# Side-chain substitutions in an antibody Fv designed against a Bacillus protein

The site on the Bacillus group-specific protein posed a problem of mixed chemistry: its strands and loops offered aliphatic and aromatic side chains interspersed with charged ones. A binder had to cover the nonpolar surface without leaving buried polar groups unpartnered. All structures, and every gain, loss or tie described here, were computed rather than measured.

Target sequence, possibly a single domain: MRVFFRSESGELILDSKNEDVASLMAVLRETNSIKIGLFNYDVKKYKLEYYRHPKNEEPEKELNIILERNYNDQ

Starting Fv: VH: QVQLTESGPGLVAPSQSLSITCTVSGFKSKKNDLHWVRQPPGKGLEWLVVIFYKGKANYNSALKSRLSISKDNSKSQVFLKMNSLQTDDTAMYYCARDDTMQYWGQGTTLTVSS VL: DIELTQSPATLSVTPGDSVSLSCRASQSVGQLLHWYQQKSHESPRLLIKYASNLVSGIPSRFSGSGSGTDFTLSINSVETEDFGMYFCQQFGTNSITFGGGTKLEIK

Predicted starting complex, target first:
Amino acid sequence: MRVFFRSESGELILDSKNEDVASLMAVLRETNSIKIGLFNYDVKKYKLEYYRHPKNEEPEKELNIILERNYNDQ
Amino acid sequence: QVQLTESGPGLVAPSQSLSITCTVSGFKSKKNDLHWVRQPPGKGLEWLVVIFYKGKANYNSALKSRLSISKDNSKSQVFLKMNSLQTDDTAMYYCARDDTMQYWGQGTTLTVSS
Amino acid sequence: DIELTQSPATLSVTPGDSVSLSCRASQSVGQLLHWYQQKSHESPRLLIKYASNLVSGIPSRFSGSGSGTDFTLSINSVETEDFGMYFCQQFGTNSITFGGGTKLEIK
Repeated sequence: MRVFFRSESGELILDSKNEDVASLMAVLRETNSIKIGLFNYDVKKYKLEYYRHPKNEEPEKELNIILERNYNDQ
Repeated sequence: QVQLTESGPGLVAPSQSLSITCTVSGFKSKKNDLHWVRQPPGKGLEWLVVIFYKGKANYNSALKSRLSISKDNSKSQVFLKMNSLQTDDTAMYYCARDDTMQYWGQGTTLTVSS
Repeated sequence: DIELTQSPATLSVTPGDSVSLSCRASQSVGQLLHWYQQKSHESPRLLIKYASNLVSGIPSRFSGSGSGTDFTLSINSVETEDFGMYFCQQFGTNSITFGGGTKLEIK
């Protein structure tokens, strides 16, 4: 499943293909934060999007994680 | 209306120290990340340091021993010191704001010459 | 530190041409790469953030693509105000680096 990290305005910051999304979600739900490069971010919300490609019989899923800059830890 | 303004000595002798200030105005929030970047005449950009809102800093590792950064949040000012200046430290010095470096000052020229 | 190699060093074009500028990273930076324009006697101007996101107010003839180690800035139909220097910048590690730049000049 693809995981997308986005700004509040929807700009893509980072994406990754992650085969262990349950572990990723468990960590993010506990910490509510991520460091990307030099900068700390808080998770604002999670959006699971579920869609079907016309060429694929199996549905596709993507996780969108909305981030906000966290100034308090740096 | 948003403005970053660098100020510094202009001309400094070799072996002396640089002290330059970035003054920030016109932003709704005082919370920000602030960078210093320099550009020698006719050359590219070199990142020097970022200072975060709470005062932690990450420095360019090649220059770390000569740099120190501090800030006064109440005055919206950031201060850069660079020691042991040499002629190859001659450059335009810019401050830039936020995690994407979207906002830049006009720069201040430093010339290191005897 | 991650080195960014920009090519070509100089690109000479006629207004109306479409061009592509290359930036290559010595190791993967994901999408953590920005593009800047710097005109003569001006400060750098952010064009593209996170490899592909056009900054508000930048003309739509600018676009960015790539991820990992290979990145491209494209200008569709160069205008006279586009001449100047272009820099890529990465922040995929604890330090920030810029590429050496590409000069876009009139032929």

Numbering runs sequentially along each chain, not by an antibody convention. Binder residues carry the prefix VH or VL; unprefixed residues belong to the target. Each mutant was made from, and compared with, the best design so far, called the parent sequence.

## VH Asp99Glu and VL Gly30Leu

VH Asp99, in CDR-H3, lay against Phe39 and hydrogen-bonded to Tyr41, while VL Gly30, in CDR-L1, had no persistent contact. The mutant ranked better and became the parent sequence.

VH Glu99 kept Phe39 and exchanged the Tyr41 bond for a salt bridge with Arg69, plausibly through its longer reach. VL Leu30 met Leu14, as did VL Gln31 and VL Leu32. Either the ion pair or the added nonpolar burial could have helped.

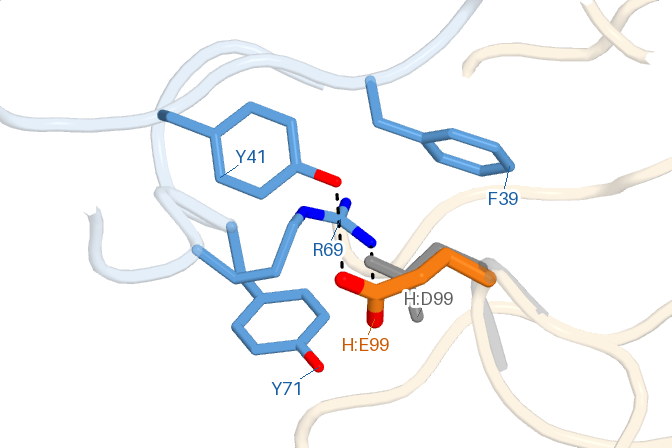
VH Asp99Glu beside Phe39, Tyr41, Arg69 and Tyr71, with the old side chain gray, the new one orange and target residues blue. These views use one predicted model apiece and draw its polar contacts as dashes; a bond that most other predictions lack is treated as absent in the text.

## VH Phe52Glu, VH Asn58His and VL Gly92Ile

In CDR-H2, VH Phe52 contacted Leu38, Phe39 and Gln74, and VH Asn58 contacted Leu38. VL Gly92, in CDR-L3, grazed Gly37. This combination ranked worse.

VH Glu52 paired with Arg69, but the ring's contacts vanished, along with the VH Glu99 salt bridge. The other substitutions preserved their contacts. Trading nonpolar packing for a competing carboxylate was probably unfavorable.

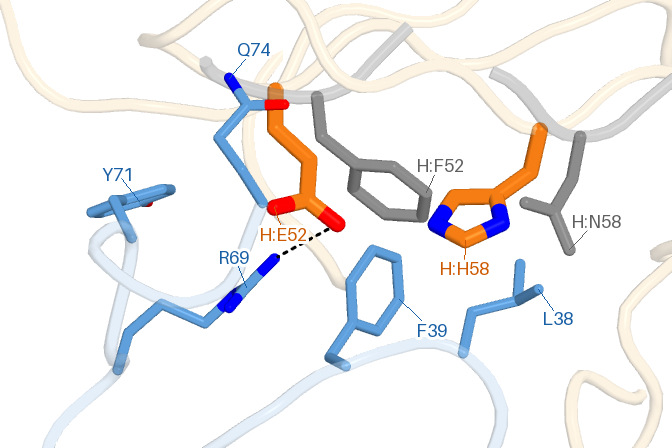
VH Phe52Glu and VH Asn58His with Leu38, Phe39, Arg69, Tyr71 and Gln74.

## VH Lys56Trp, VH Glu99Ile and VL Leu32Arg

VH Lys56, in CDR-H2, rested on Gln74, VH Glu99 engaged Phe39 and Arg69, and VL Leu32 spanned Leu14 and Ile36. The mutant ranked far worse.

VH Trp56 retained Gln74. VH Ile99 met Phe39 and Tyr41 but could not pair with Arg69, and VL Arg32 kept only Ile36. Both the missing salt bridge and the charge placed against an aliphatic surface were plausible costs.

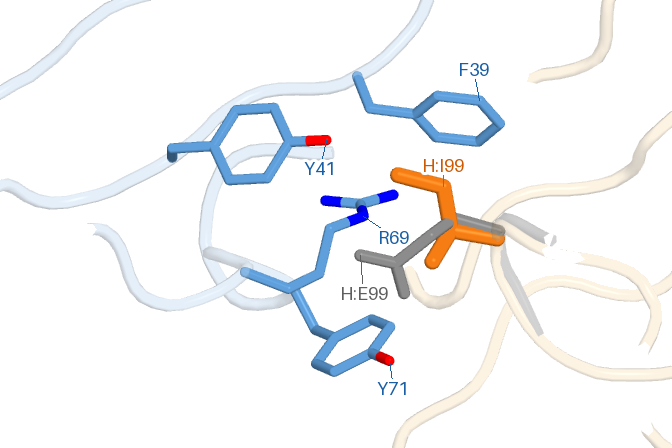
VH Glu99Ile with Phe39, Tyr41, Arg69 and Tyr71.

## VH Lys56Asn and VL Gly92Val

VH Lys56 contacted Gln74, and VL Gly92 lay at the fringe of Gly37. Replacing both left the ranking about the same, and the parent sequence was retained.

VH Asn56 still reached Gln74, while VL Val92 only brushed Gly37 and Leu38. VH Lys54 lost its backbone hydrogen bond to Gln74, and VL Leu32 lost Leu14, suggesting that neither contact was essential.

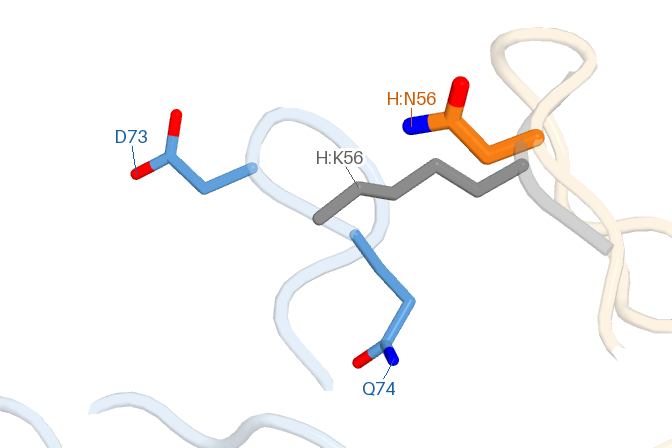
VH Lys56Asn near Asp73 and Gln74.

## VH Gly55Arg, VL Leu30Arg and VL Asn94Met

VH Gly55 skimmed Gln74, VL Leu30 lay on Leu14, and VL Asn94, in CDR-L3, lightly touched Lys35 and Leu38. The mutant ranked level with the parent sequence.

VH Arg55 stayed peripheral, and VL Met94 settled against Leu38. VL Arg30 kept Leu14, perhaps through its aliphatic stem, so leucine did not appear uniquely suited there.

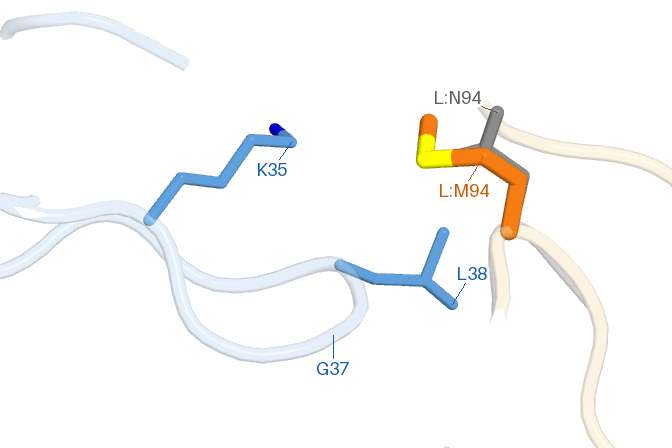
VL Asn94Met with Lys35, Gly37 and Leu38.

## VL Thr93Gln and VL Asn94Asp

Both original residues had marginal contacts, VL Thr93 with Gly37 and Leu38, and VL Asn94 with Lys35 and Leu38. No appreciable change in rank followed.

The replacements remained marginal, which probably explained the tie. Despite its charge, VL Asp94 formed no salt bridge with Lys35 in this mutant.

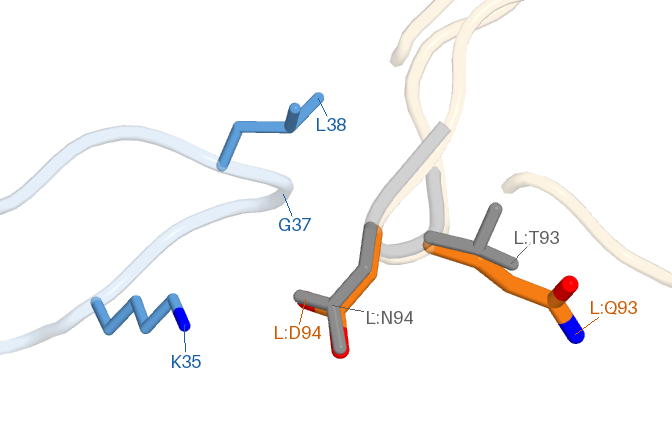
VL Asn94Asp and VL Thr93Gln near Lys35, Gly37 and Leu38.

## VH Lys31Ala, VH Glu99Leu and VL Phe91Ile

VH Lys31, in CDR-H1, contacted Tyr71. VH Glu99 paired with Arg69 and shared Phe39 with VL Phe91 of CDR-L3. Together the substitutions ranked worse.

VH Ala31 kept Tyr71. VH Leu99 touched Phe39, Tyr41 and Arg69 without an ion pair, and VL Ile91 lost Phe39. Aliphatic side chains apparently substituted poorly for the carboxylate, the ring or both.

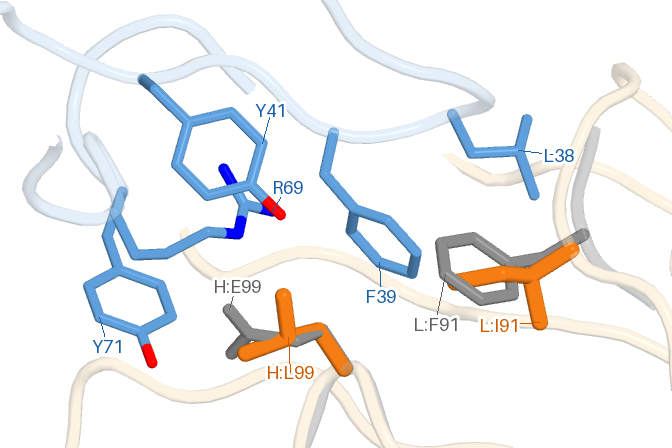
VH Glu99Leu and VL Phe91Ile with Leu38, Phe39, Tyr41, Arg69 and Tyr71.

## VH Phe52Ser, VL Leu32Val and VL Gly92Ser

VH Phe52 covered Leu38, Phe39 and Gln74, VL Leu32 met Leu14 and Ile36, and VL Gly92 grazed Gly37. The resulting mutant ranked far worse.

VH Ser52 merely brushed Tyr71, VL Val32 retained only Ile36, and VL Ser92 remained peripheral. Although VH Trp47 gained Leu38, shrinking two hydrophobic side chains probably left the interface underfilled.

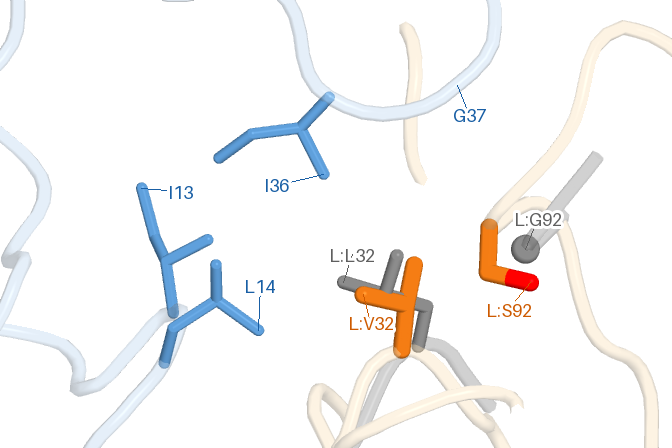
VL Leu32Val and VL Gly92Ser with Ile13, Leu14, Ile36 and Gly37.

## VH Asp33Glu and VL Leu32Asn

VH Asp33, in CDR-H1, contacted Phe39 and formed a salt bridge with Arg69; VL Leu32 lay across Leu14 and Ile36. The pair ranked worse than the parent sequence.

VH Glu33 preserved both interactions, whereas VL Asn32 only skimmed Ile36 and Gly37. New hydrogen bonds appeared elsewhere, to Tyr41 and Tyr71, but seemingly did not offset the lost nonpolar packing.

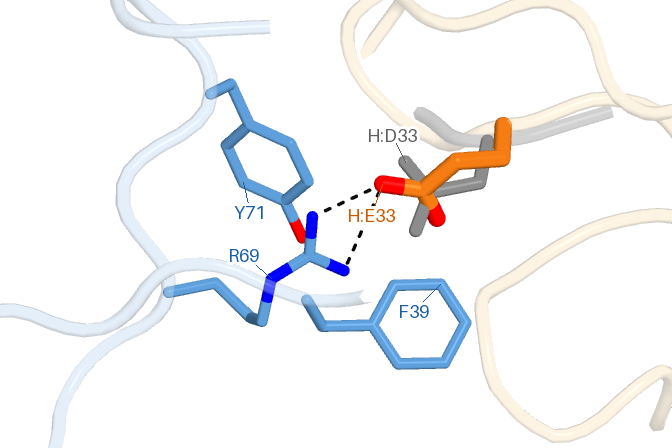
VH Asp33Glu with Phe39, Arg69 and Tyr71.

## VH Phe52Ser and VL Asn53Lys

VH Phe52 sat against Leu38, Phe39 and Gln74. VL Asn53, in CDR-L2, contacted Glu11 and hydrogen-bonded to the Leu12 backbone. With both replaced, the design ranked far worse.

VH Ser52 scarcely reached Arg69, and VL Lys53 made no lasting contact despite the nearby Glu11. Loss of the ring was again a likely cause, although the missing backbone bond may have contributed.

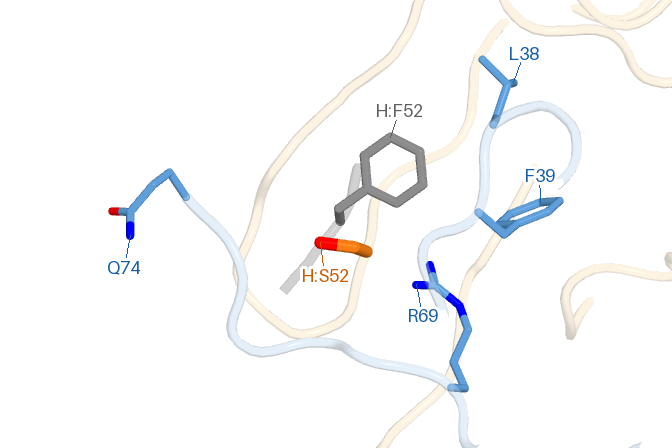
VH Phe52Ser with Leu38, Phe39, Arg69 and Gln74.

## VH Val50Phe and VL Gly92Glu

VH Val50, in CDR-H2, lightly touched Leu38, as VL Gly92 did Gly37. This mutant ranked worse.

VH Phe50 reached Phe39, but VH Asp33 lost that contact and gained Tyr71; VL Glu92 remained marginal. The added ring may have crowded an occupied surface, though the contacts gave no firm explanation.

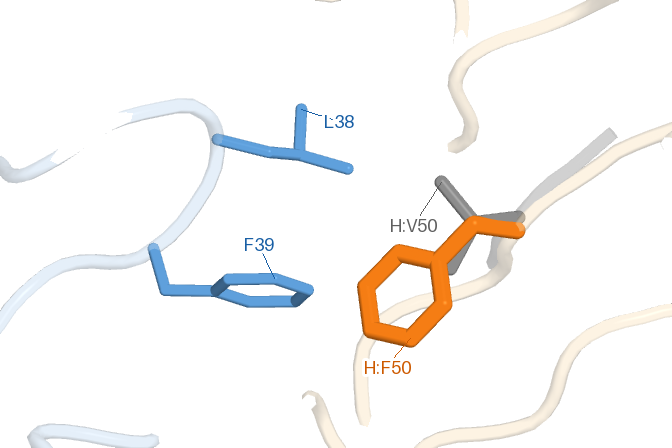
VH Val50Phe beside Leu38 and Phe39.

## VL Gln31Glu, VL Gly92Lys and VL Ser95Glu

VL Gln31 contacted Leu14 and hydrogen-bonded to Asp15, while VL Gly92 and VL Ser95 skimmed Gly37 and Leu38, respectively. The ranking was essentially unchanged.

VL Glu31 gave up its former partners for a salt bridge with Lys17, possibly an even exchange. VL Lys92 stayed marginal, and VL Glu95 had no stable contact.

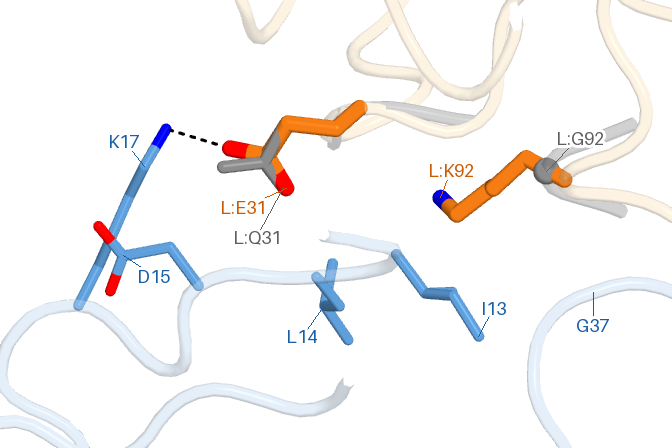
VL Gln31Glu and VL Gly92Lys with Ile13, Leu14, Asp15, Lys17 and Gly37.

## VH Tyr53Lys and VH Lys56Thr

These CDR-H2 residues faced the target's C-terminal loop, VH Tyr53 at Tyr71 and VH Lys56 at Gln74. The mutant ranked neither better nor worse.

VH Lys53 kept Tyr71 and hydrogen-bonded to Asn72, while VH Thr56 nearly lost Gln74. Further hydrogen bonds formed to Tyr71 and Asn72, suggesting that this loop accepted several comparable arrangements.

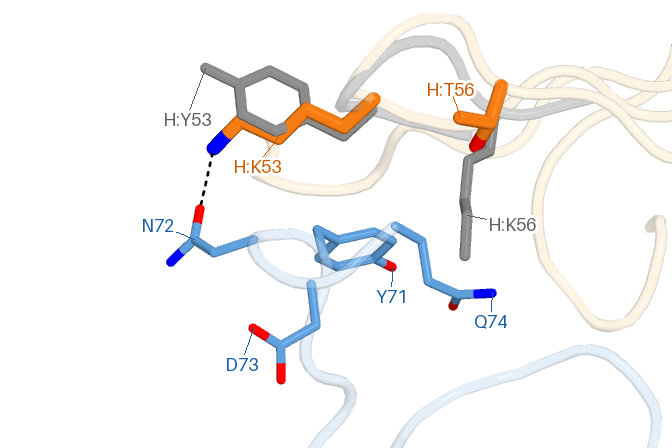
VH Tyr53Lys and VH Lys56Thr along Tyr71, Asn72, Asp73 and Gln74.

## VL Leu32Gly and VL Phe91Tyr

VL Leu32 contacted Leu14 and Ile36, and VL Phe91 contacted Phe39. The double mutant ranked worse.

VL Tyr91 kept Phe39 and added Ile36 and Gly37, but VL Gly32 lost touch with the target. Removing the leucine probably cost more than the tyrosine could recover.

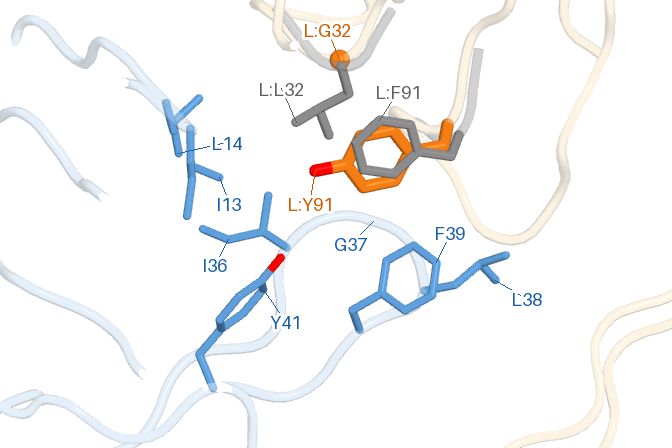
VL Phe91Tyr and VL Leu32Gly with Ile13, Leu14, Ile36, Gly37, Leu38, Phe39 and Tyr41.

## VH Lys56Asn, VL Phe91His and VL Asn94Asp

VH Lys56 rested on Gln74, VL Phe91 met Phe39, and VL Asn94 brushed Lys35 and Leu38. The mutant ranked better, and all three substitutions were carried forward.

VH Asn56 retained Gln74. VL His91 kept Phe39 and gained a main-chain hydrogen bond with Leu38, while VL Asp94 contacted Leu38 and now paired with Lys35. Because VH Lys56Asn and VL Asn94Asp had each appeared in neutral mutants, the smaller ring may have let CDR-L3 settle closer. The histidine was never tested alone, however.

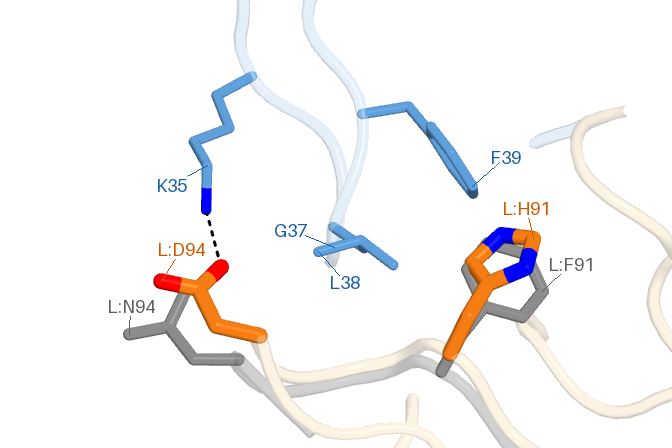
VL Phe91His and VL Asn94Asp with Lys35, Gly37, Leu38 and Phe39.

## The resulting design

The best design overall combined VH Lys56Asn, VH Asp99Glu, VL Gly30Leu, VL Phe91His and VL Asn94Asp. It ranked far better than the starting Fv, and its interface was predicted with confidence.

Final Fv: VH: QVQLTESGPGLVAPSQSLSITCTVSGFKSKKNDLHWVRQPPGKGLEWLVVIFYKGNANYNSALKSRLSISKDNSKSQVFLKMNSLQTDDTAMYYCARDETMQYWGQGTTLTVSS VL: DIELTQSPATLSVTPGDSVSLSCRASQSVLQLLHWYQQKSHESPRLLIKYASNLVSGIPSRFSGSGSGTDFTLSINSVETEDFGMYFCQQHGTDSITFGGGTKLEIK

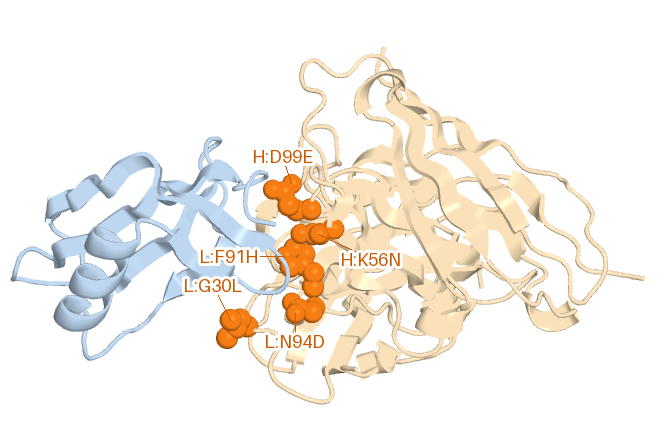
The final complex, with the target pale blue, the binder pale orange and side chains differing from the start as orange spheres.

## Side-chain preferences of the site

The predictions favored close packing around Leu38 and Phe39, with phenylalanine at VH 52 and a ring, best represented by histidine, at VL 91. They also favored leucine at VL 32 against Ile36, and a side chain long enough to reach Leu14 at VL 30. Around these contacts, the preferred design placed carboxylates at VH 33 and VH 99 for Arg69 and at VL 94 for Lys35, with VL Lys49 pairing with Glu11 and VL Asn53 bonding to the Leu12 backbone. VH 53, VH 55, VH 56, VL 31 and VL 92, 93 and 95 accepted some variation without a net gain.

Since substitutions were always made in groups, individual effects remained inferences. The predictions argued most consistently against small or polar replacements at VH 52 and VL 32 and aliphatic ones at VH 99, and more tentatively against bulk at VH 50 or lysine at VL 53. Overall, they favored adding salt bridges and hydrogen bonds while keeping the nonpolar core covered.